Designing a minibinder against a YbjN domain-containing protein

The starting design is a 77-residue minibinder, with a phenylalanine-rich loop followed by three helices, set against a YbjN domain-containing protein from Nocardioides caeni. All structures here are computed, not measured, and each gain or loss in binding reflects how a structure prediction model scores that variant's interface.

Target: MSATAEPADVVREWLRANDLEFEETGEGGFSFSLPGESKLQTPVRLDLGPHALGVHAFVCRRPDEQFERVYRWLLERNMRMYGVAFGLDHHGDIYLDARLPLSSVTTDDLDRLMGSVLTYADSSFNTILELGFESSIRKEWAWRIEWGESTANLEAFRGWLEAGPAED

Starting design: QQLFFFFFFFFFLPPRGFAKFLLRKYEEFKENDNFKELKKFFSSLGIDVDDDNFDELLEEVKEKEKRYEEWLKEKEQ

Backbone model:
């Protein structure tokens, strides 16, 4: 005897068990956010397809610069990640992507997968910004200082910003 | 209060290119008639969006980018 839950019902159960607000879109689409410490919100979309549940977590918009350094870092990190990978969409925005076979759509497997997505997004965010937006962040810091604007949103980078670039 | 959250989020992304990113994402969701998904995505970024307020929000972002670009040009003289 087997008991099977519909994949959509498993997703709803997991979301509710974790007290996550979500929106359902179309047939089999789910949108919500995972709260983190360095990356405060990670938007996630789940898409139920005929063979798998697709997972798409937004990490960062297309980098402004140092694309080779950013992409090398992402590819190297992919080699040490479980069940999830960094990727680019057709605009160059950076996502964490995964596919979970429908037979693996259980609350336990969702919990492990979403925990990995959150951990990888949150632990990688500042490094991606440092590599992909270095000159933009430095220019914005200088602009905020000169104009008396708040620098609160750049506090994570203060040590790096105050040390200056390595060249003279 | 509403302006505080809106401008606080913009300070996490450099103003250069943010208006273009914002418009691009808005158009993607609107093209697919996915307004609920659009609202959820932007809400996750700290932005409350509806059809009546997006143009105003976009103009505010563009004006900030314009002032930033002018500052950059003055620094390069």
């Amino acid at each position: 005897m087997s008991a099977t839950a519909e994949p959509a019902d498993v997703v709803r159960e997991w979301l509710r068990a974790n007290d996550l607000e979500f929106e359902e879109t179309g047939e089999g689409g789910f949108s919500f956010s995972l709260p983190g410490e360095s990356k405060l919100q990670t938007p996630v979309r789940l898409d139920l397809g005929p063979h798998a549940l697709g997972v798409h977590a937004f990490v960062c918009r297309r980098p402004d610069e140092q694309f080779e350094r950013v992409y090398r870092w992402l590819l190297e990190r992919n080699m040490r990640m479980y069940g999830v990978a960094f990727g680019l969409d057709h605009h160059g925005d950076i996502y964490l992507d995964a596919r979970l076979p429908l037979s693996s759509v259980t609350t336990d497997d969702l919990d492990r997968l979403m925990g990995s997505v959150l951990t990888y997004a949150d632990s990688s965010f500042n490094t991606i910004l440092e590599l992909g937006f270095e000159s933009s962040i430095r220019k914005e810091w200088a602009w905020r200082i000169e104009w008396g604007e708040s620098t609160a949103n750049l506090e994570a980078f203060r040590g790096w910003l105050e040390a200056g670039p390595a060249e003279d | 209060q509403q302006l505080f959250f809106f401008f606080f989020f913009f300070f996490f992304l450099p103003p250069r290119g943010f208006a273009k990113f914002l418009l691009r994402k808005y158009e993607e969701f609107k093209e697919n008639d996915n307004f609920k998904e659009l609202k959820k995505f932007f809400s996750s970024l700290g932005i409350d969006v509806d059809d009546d307020n997006f143009d105003e929000l976009l103009e505010e972002v563009k004006e900030k980018e314009k002032r930033y670009e002018e500052w950059l040009k003055e620094k390069e003289q």

The binder's first two helices lie on the target's strands, with binder Phe21 and Phe41 both against target Phe58. The third helix rests on the target helix bearing Trp143, and the loop reaches target Phe133 and Asn153. This is the first working design, the one from which variants are made and against which they are judged.

The first design makes three changes to the binder: F21K, R24P and K40H. Phe21 packs on target Phe58, Arg24 forms a salt bridge with target Asp93, and Lys40 lies across target Glu23, Ser31 and Phe32. The variant ranks worse, and the model cannot place it with confidence. A charge replacing an aromatic contact and a proline within a helix are both plausible causes.

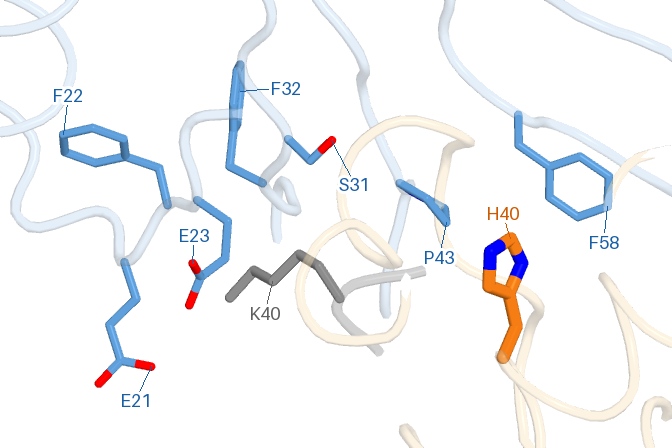
K40H near target Glu23, Ser31 and Phe32, with the variant laid onto the earlier pose, the old side chain gray, the new one orange and target residues blue. The close-ups each come from a single predicted structure, whose polar contacts are dashed; the text goes by what most predictions agree on, which may be fewer bonds.

The next design pairs F8P with K40I. Phe8 only grazes target Asn153, while Lys40, besides its packing, hydrogen-bonds to the backbone of target Glu21. The pair is far superior by the score and enters the working design. Pro8 has no lasting contact, and Ile40 keeps the packing without the hydrogen bond. The binder shifts, and its Lys36 gains a salt bridge to target Glu23. A branched hydrocarbon may suit this strand surface better than lysine, though the proline could also contribute by reshaping the loop.

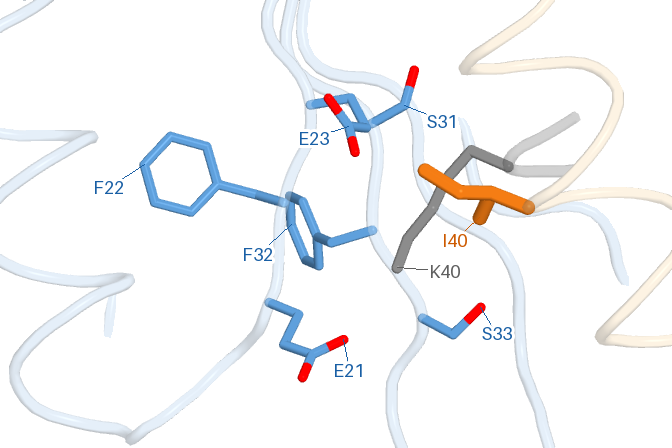
K40I beside target Glu23, Ser31 and Phe32.

F6Y, K36G and F41A follow. Phe6 now touches target Leu129 and Phe133, Lys36 pairs with target Glu23, and Phe41 covers target Pro43 and Phe58. These changes are expected to hurt badly, and no reliable pose emerges. Losing both a ring and a salt bridge from the second helix may be responsible, as may a hydroxyl on a nonpolar patch.

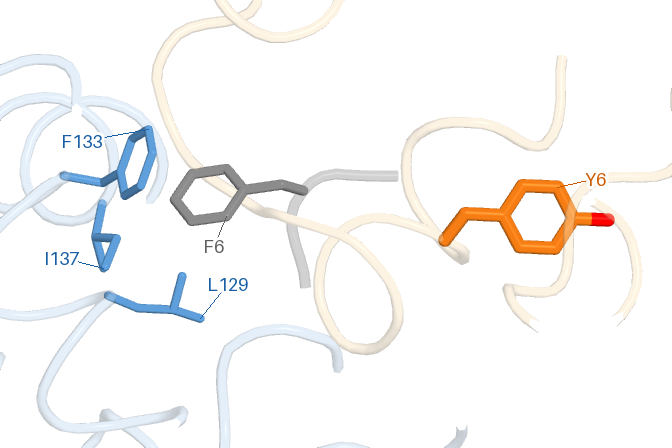
F6Y near target Leu129, Phe133 and Ile137, with the variant laid onto the earlier pose.

Another design combines P15L, F21D and K36H. Pro15 sits on target Phe133 and Ser136, Phe21 on target Phe58, Arg61 and Asp93, and Lys36 on target Glu23. It ranks far worse. In a shifted pose, Leu15 reaches target Glu140 and Trp143, Asp21 trades the ring's packing for a salt bridge to target Arg61, and His36 touches Glu23 without a salt bridge. The losses on the strands probably outweigh the new contacts.

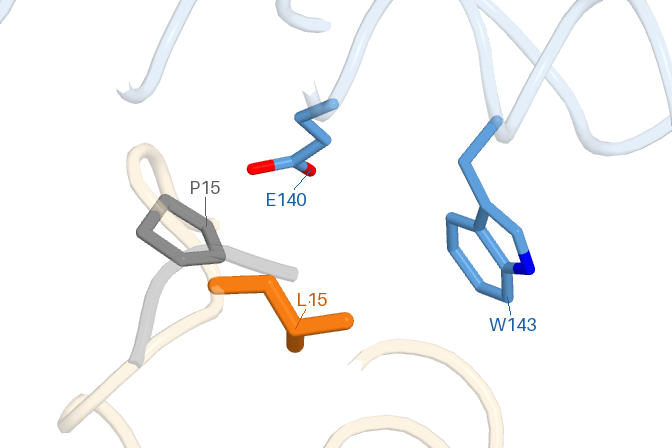
P15L with target Glu140 and Trp143, the old binder laid onto the new pose.

Q2I and F4L alter the start of the loop, where Gln2 brushes target Asn153 and Phe4 touches target Leu40. The score is essentially unchanged, and neither is kept. Ile2 makes only glancing contacts and Leu4 moves to Asn153, suggesting that this end contributes little.

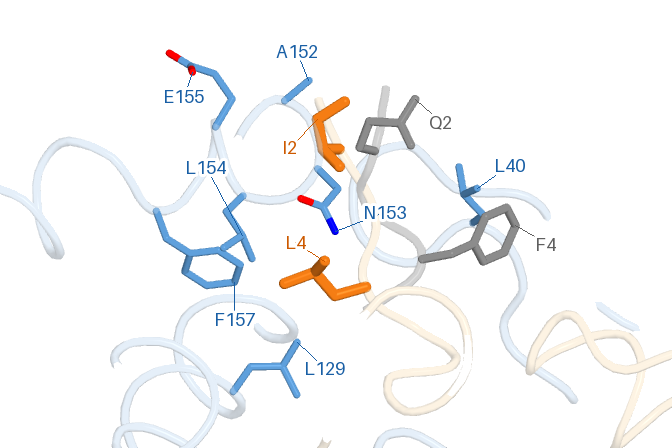
F4L and Q2I near target Leu40, Ala152 and Asn153.

In the design with F12Y, L13A and K36R, the replaced Phe12 and Leu13 both touch target Trp143 and make backbone hydrogen bonds to target Glu140, while Lys36 pairs with target Glu23. The result is inferior by the score. Arg36 preserves the salt bridge, but the pose moves and both hydrogen bonds disappear, so the loop changes are the likelier cause.

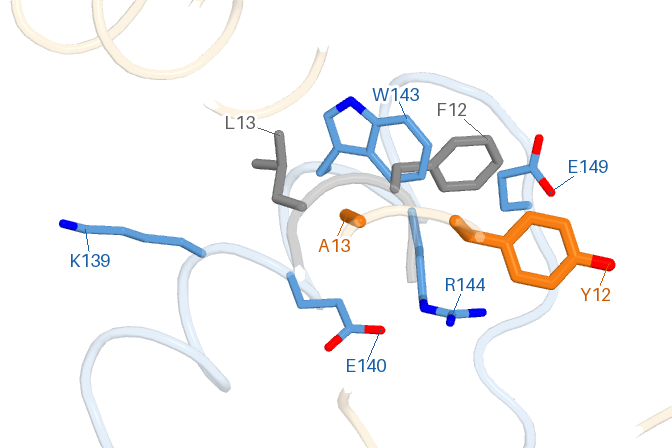
F12Y and L13A beside target Glu140, Trp143 and Arg144.

F5H, R24L and E28K come next. Phe5 nestles among target Leu129, Ile137, Leu154 and Phe157, Arg24 pairs with target Asp93, and Glu28 has no regular partner. This combination ranks much worse. The binder shifts, His5 leaves the hydrophobic patch, Leu24 keeps only its contact with target His91, and Lys28 finds no partner. Both the lost burial and the lost salt bridge could matter.

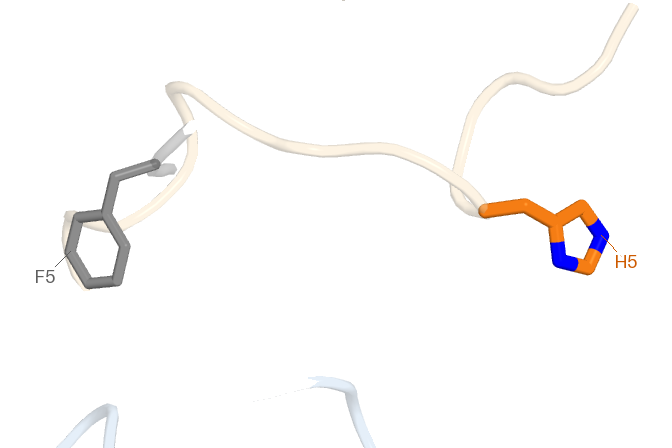
F5H, with the old binder laid onto the new pose and no target residue close enough to draw.

R16K and L45W replace Arg16, which has a backbone hydrogen bond to target Arg61, and Leu45, which hardly reaches target Phe58. Together they are expected to hurt. Lys16 keeps the bond and Trp45 packs on Phe58, but binder Glu37 loses its salt bridge to target Arg45. The bulky indole may disturb how the second helix sits.

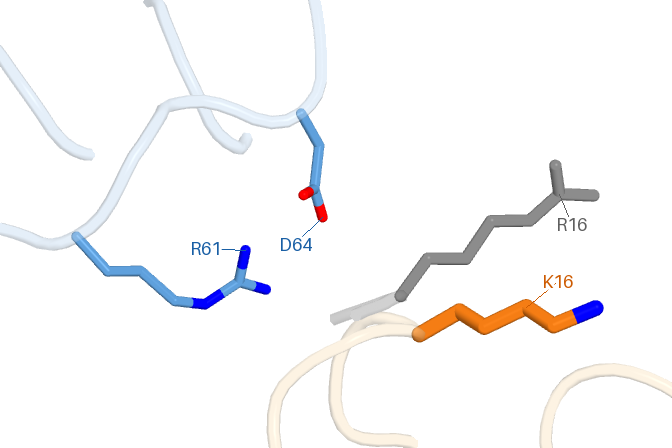
R16K beside target Arg61 and Asp64.

F41W and L72W enlarge Phe41, on target Pro43 and Phe58, and Leu72, on target Lys139. The design ranks worse. Both tryptophans keep the same partners, while binder Lys36 loses its salt bridge to target Glu23. The added bulk apparently finds no extra surface to cover.

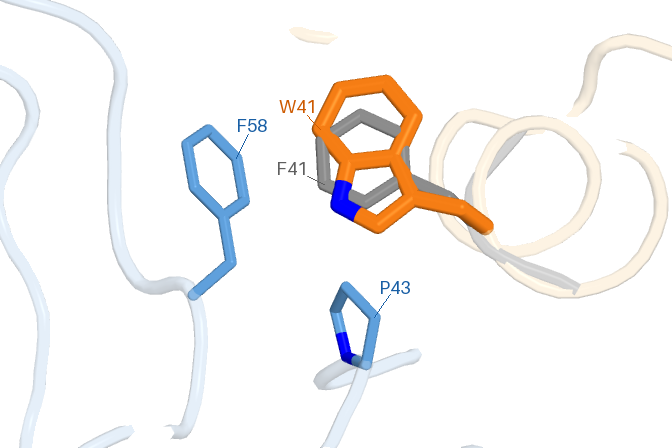
F41W against target Pro43 and Phe58.

P15L is then made alone, replacing the proline on target Phe133 and Ser136. It is expected to help and joins the working design. The pose shifts, with Leu15 packing on target Trp143 and making a backbone hydrogen bond to target Glu140, while binder Pro14 settles on Phe133. Unlike proline, leucine has a backbone NH to donate, which may explain the gain. The earlier loss with this change therefore probably came from F21D, K36H or both.

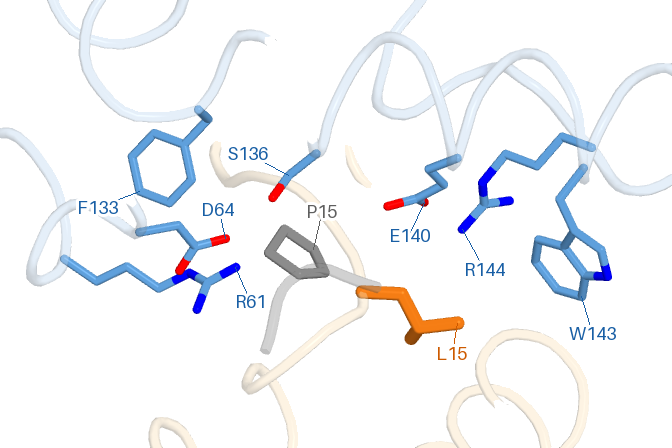
P15L among target Phe133, Ser136, Glu140 and Trp143.

F10E, L13Y and P14L rework the middle of the loop. Phe10 touches target Leu40, Leu13 skims target Arg61 and Asn153, and Pro14 rests on target Phe133 and Ile137. The set is superior by the score and is carried forward. Glu10 makes little contact, Tyr13 hydrogen-bonds to target Arg144 and Asn153, and Leu14 extends the packing to target Ser136 and Glu140. Binder Phe12 also gains contacts with target Ile137, Leu154 and Phe157. The loop seems better seated, though no single change can take the credit.

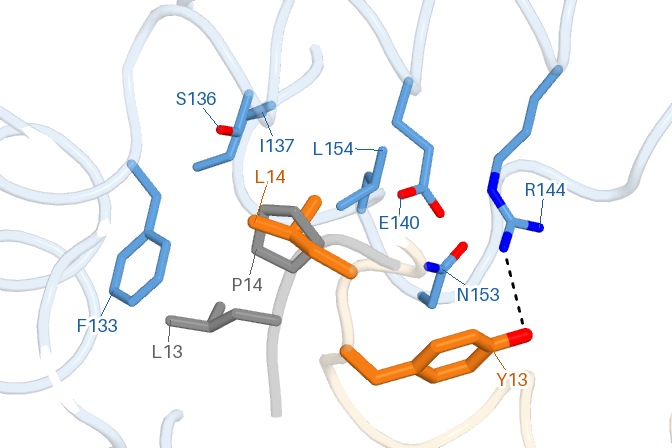
P14L and L13Y with target Phe133, Ile137, Arg144 and Asn153.

The following design carries F12I and K36A. Phe12 now fills the patch formed by target Phe125, Leu129, Ile137, Leu154 and Phe157, and Lys36 still pairs with target Glu23. It ranks worse. Ile12 touches only target Asn153, binder Tyr13 loses its hydrogen bonds, and Ala36 cannot form a salt bridge. Either change could account for the decline.

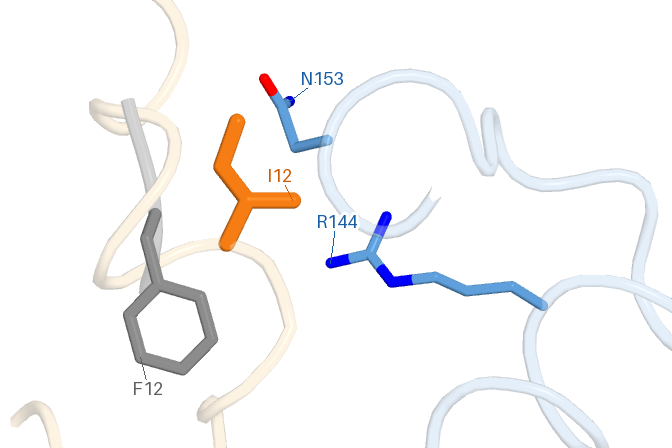
F12I near target Arg144 and Asn153, with the old binder laid onto the new pose.

F9Y and F11Y add hydroxyls to Phe9, on target Ala152, and Phe11, on target Leu40 and Gln41. The design ranks about level and is not adopted. Tyr9 loses its contact and Tyr11 keeps the same partners, so neither hydroxyl appears to add a useful bond.

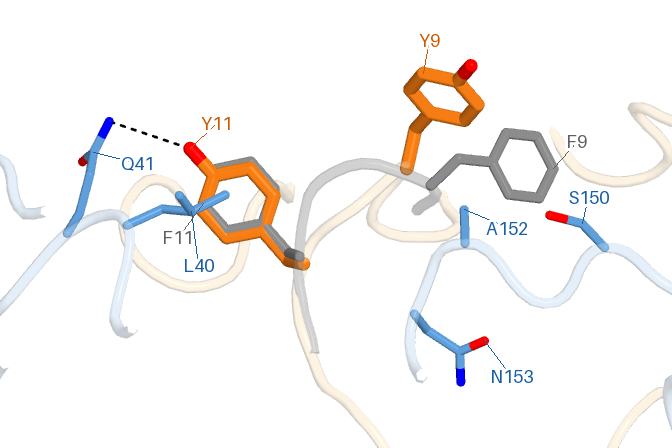
F11Y and F9Y near target Leu40, Gln41 and Ala152.

Q2S, F9Y and F12I are combined next. Gln2 has no stable contact, Phe9 touches target Ala152, and Phe12 occupies the hydrophobic patch. The variant is inferior by the score. Ser2 stays free, Tyr9 moves to target Leu40, Ile12 has no consistent partner, and binder Tyr13 lets go of target Arg144. The loop probably loses its anchor.

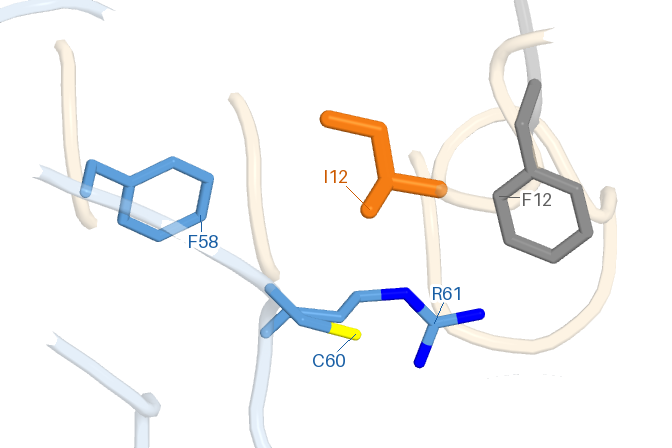
F12I near target Phe58, Cys60 and Arg61, with the old binder laid onto the new pose.

F9Y by itself replaces the ring on target Ala152, and is expected to hurt. Tyr9 makes no lasting contact, and binder Tyr13 loses both hydrogen bonds. The loop may be sensitive to small changes here, but the contacts do not explain why the same change is neutral alongside F11Y.

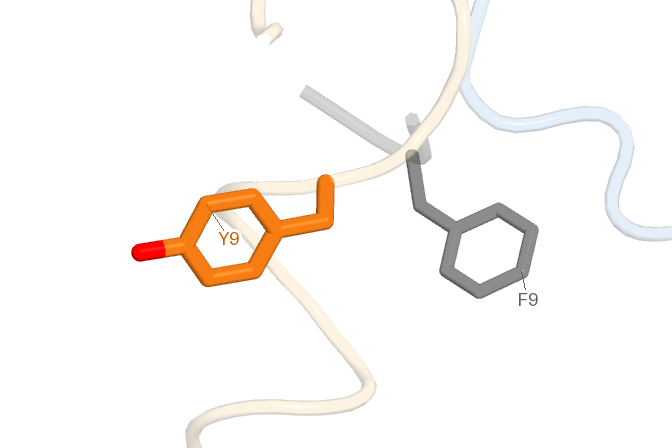
F9Y, with the old binder laid onto the new pose and no target residue within drawing range.

F12I by itself removes the ring from the patch around target Leu129 and Phe157. It ranks worse. Ile12 fails to engage the target, and binder Tyr13 again loses its hydrogen bonds. Every design with this change vacates the patch, suggesting that isoleucine lacks the reach or flat surface needed to hold the loop there.

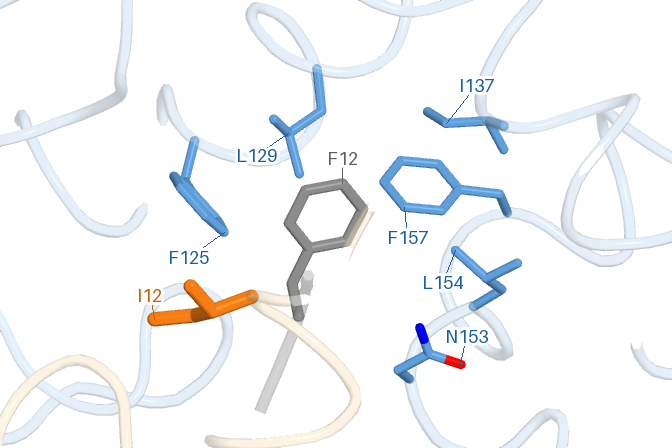
F12I with target Phe125, Leu129, Ile137, Leu154 and Phe157.

The best design overall carries F8P, F10E, L13Y, P14L, P15L and K40I. It ranks far better than the start, and its predicted interface is confident.

Final design: QQLFFFFPFEFFYLLRGFAKFLLRKYEEFKENDNFKELKIFFSSLGIDVDDDNFDELLEEVKEKEKRYEEWLKEKEQ

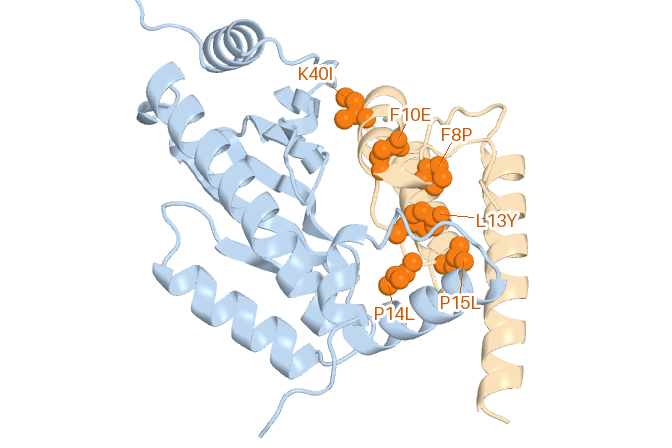
The final complex, with the target pale blue, the binder pale orange and side chains that differ from the start as orange spheres.

The predictions favor a binder that holds both the target's helices and its strands. In the loop, they favor Phe12 in the patch around target Leu129 and Phe157, a tyrosine at 13 reaching target Arg144 and Asn153, and leucines at 14 and 15 along the surface from target Phe133 to Trp143. Over the strands, the preferred designs place binder Phe21 and Phe41 on target Phe58 and a nonpolar Ile40 on target Phe32, flanked by salt bridges from binder Arg24, Lys36 and Glu37 to target Asp93, Glu23 and Arg45. Binder Tyr68 and Trp71 cover target Trp143 throughout, though neither is varied.

The clearest changes to avoid are isoleucine at binder position 12 and, on its own, tyrosine at 9. On the weaker evidence of combined changes, the predictions also disfavor charge at 21, loss of the positive charge at 24 or 36, alanine at 41, and tryptophan at 41, 45 or 72.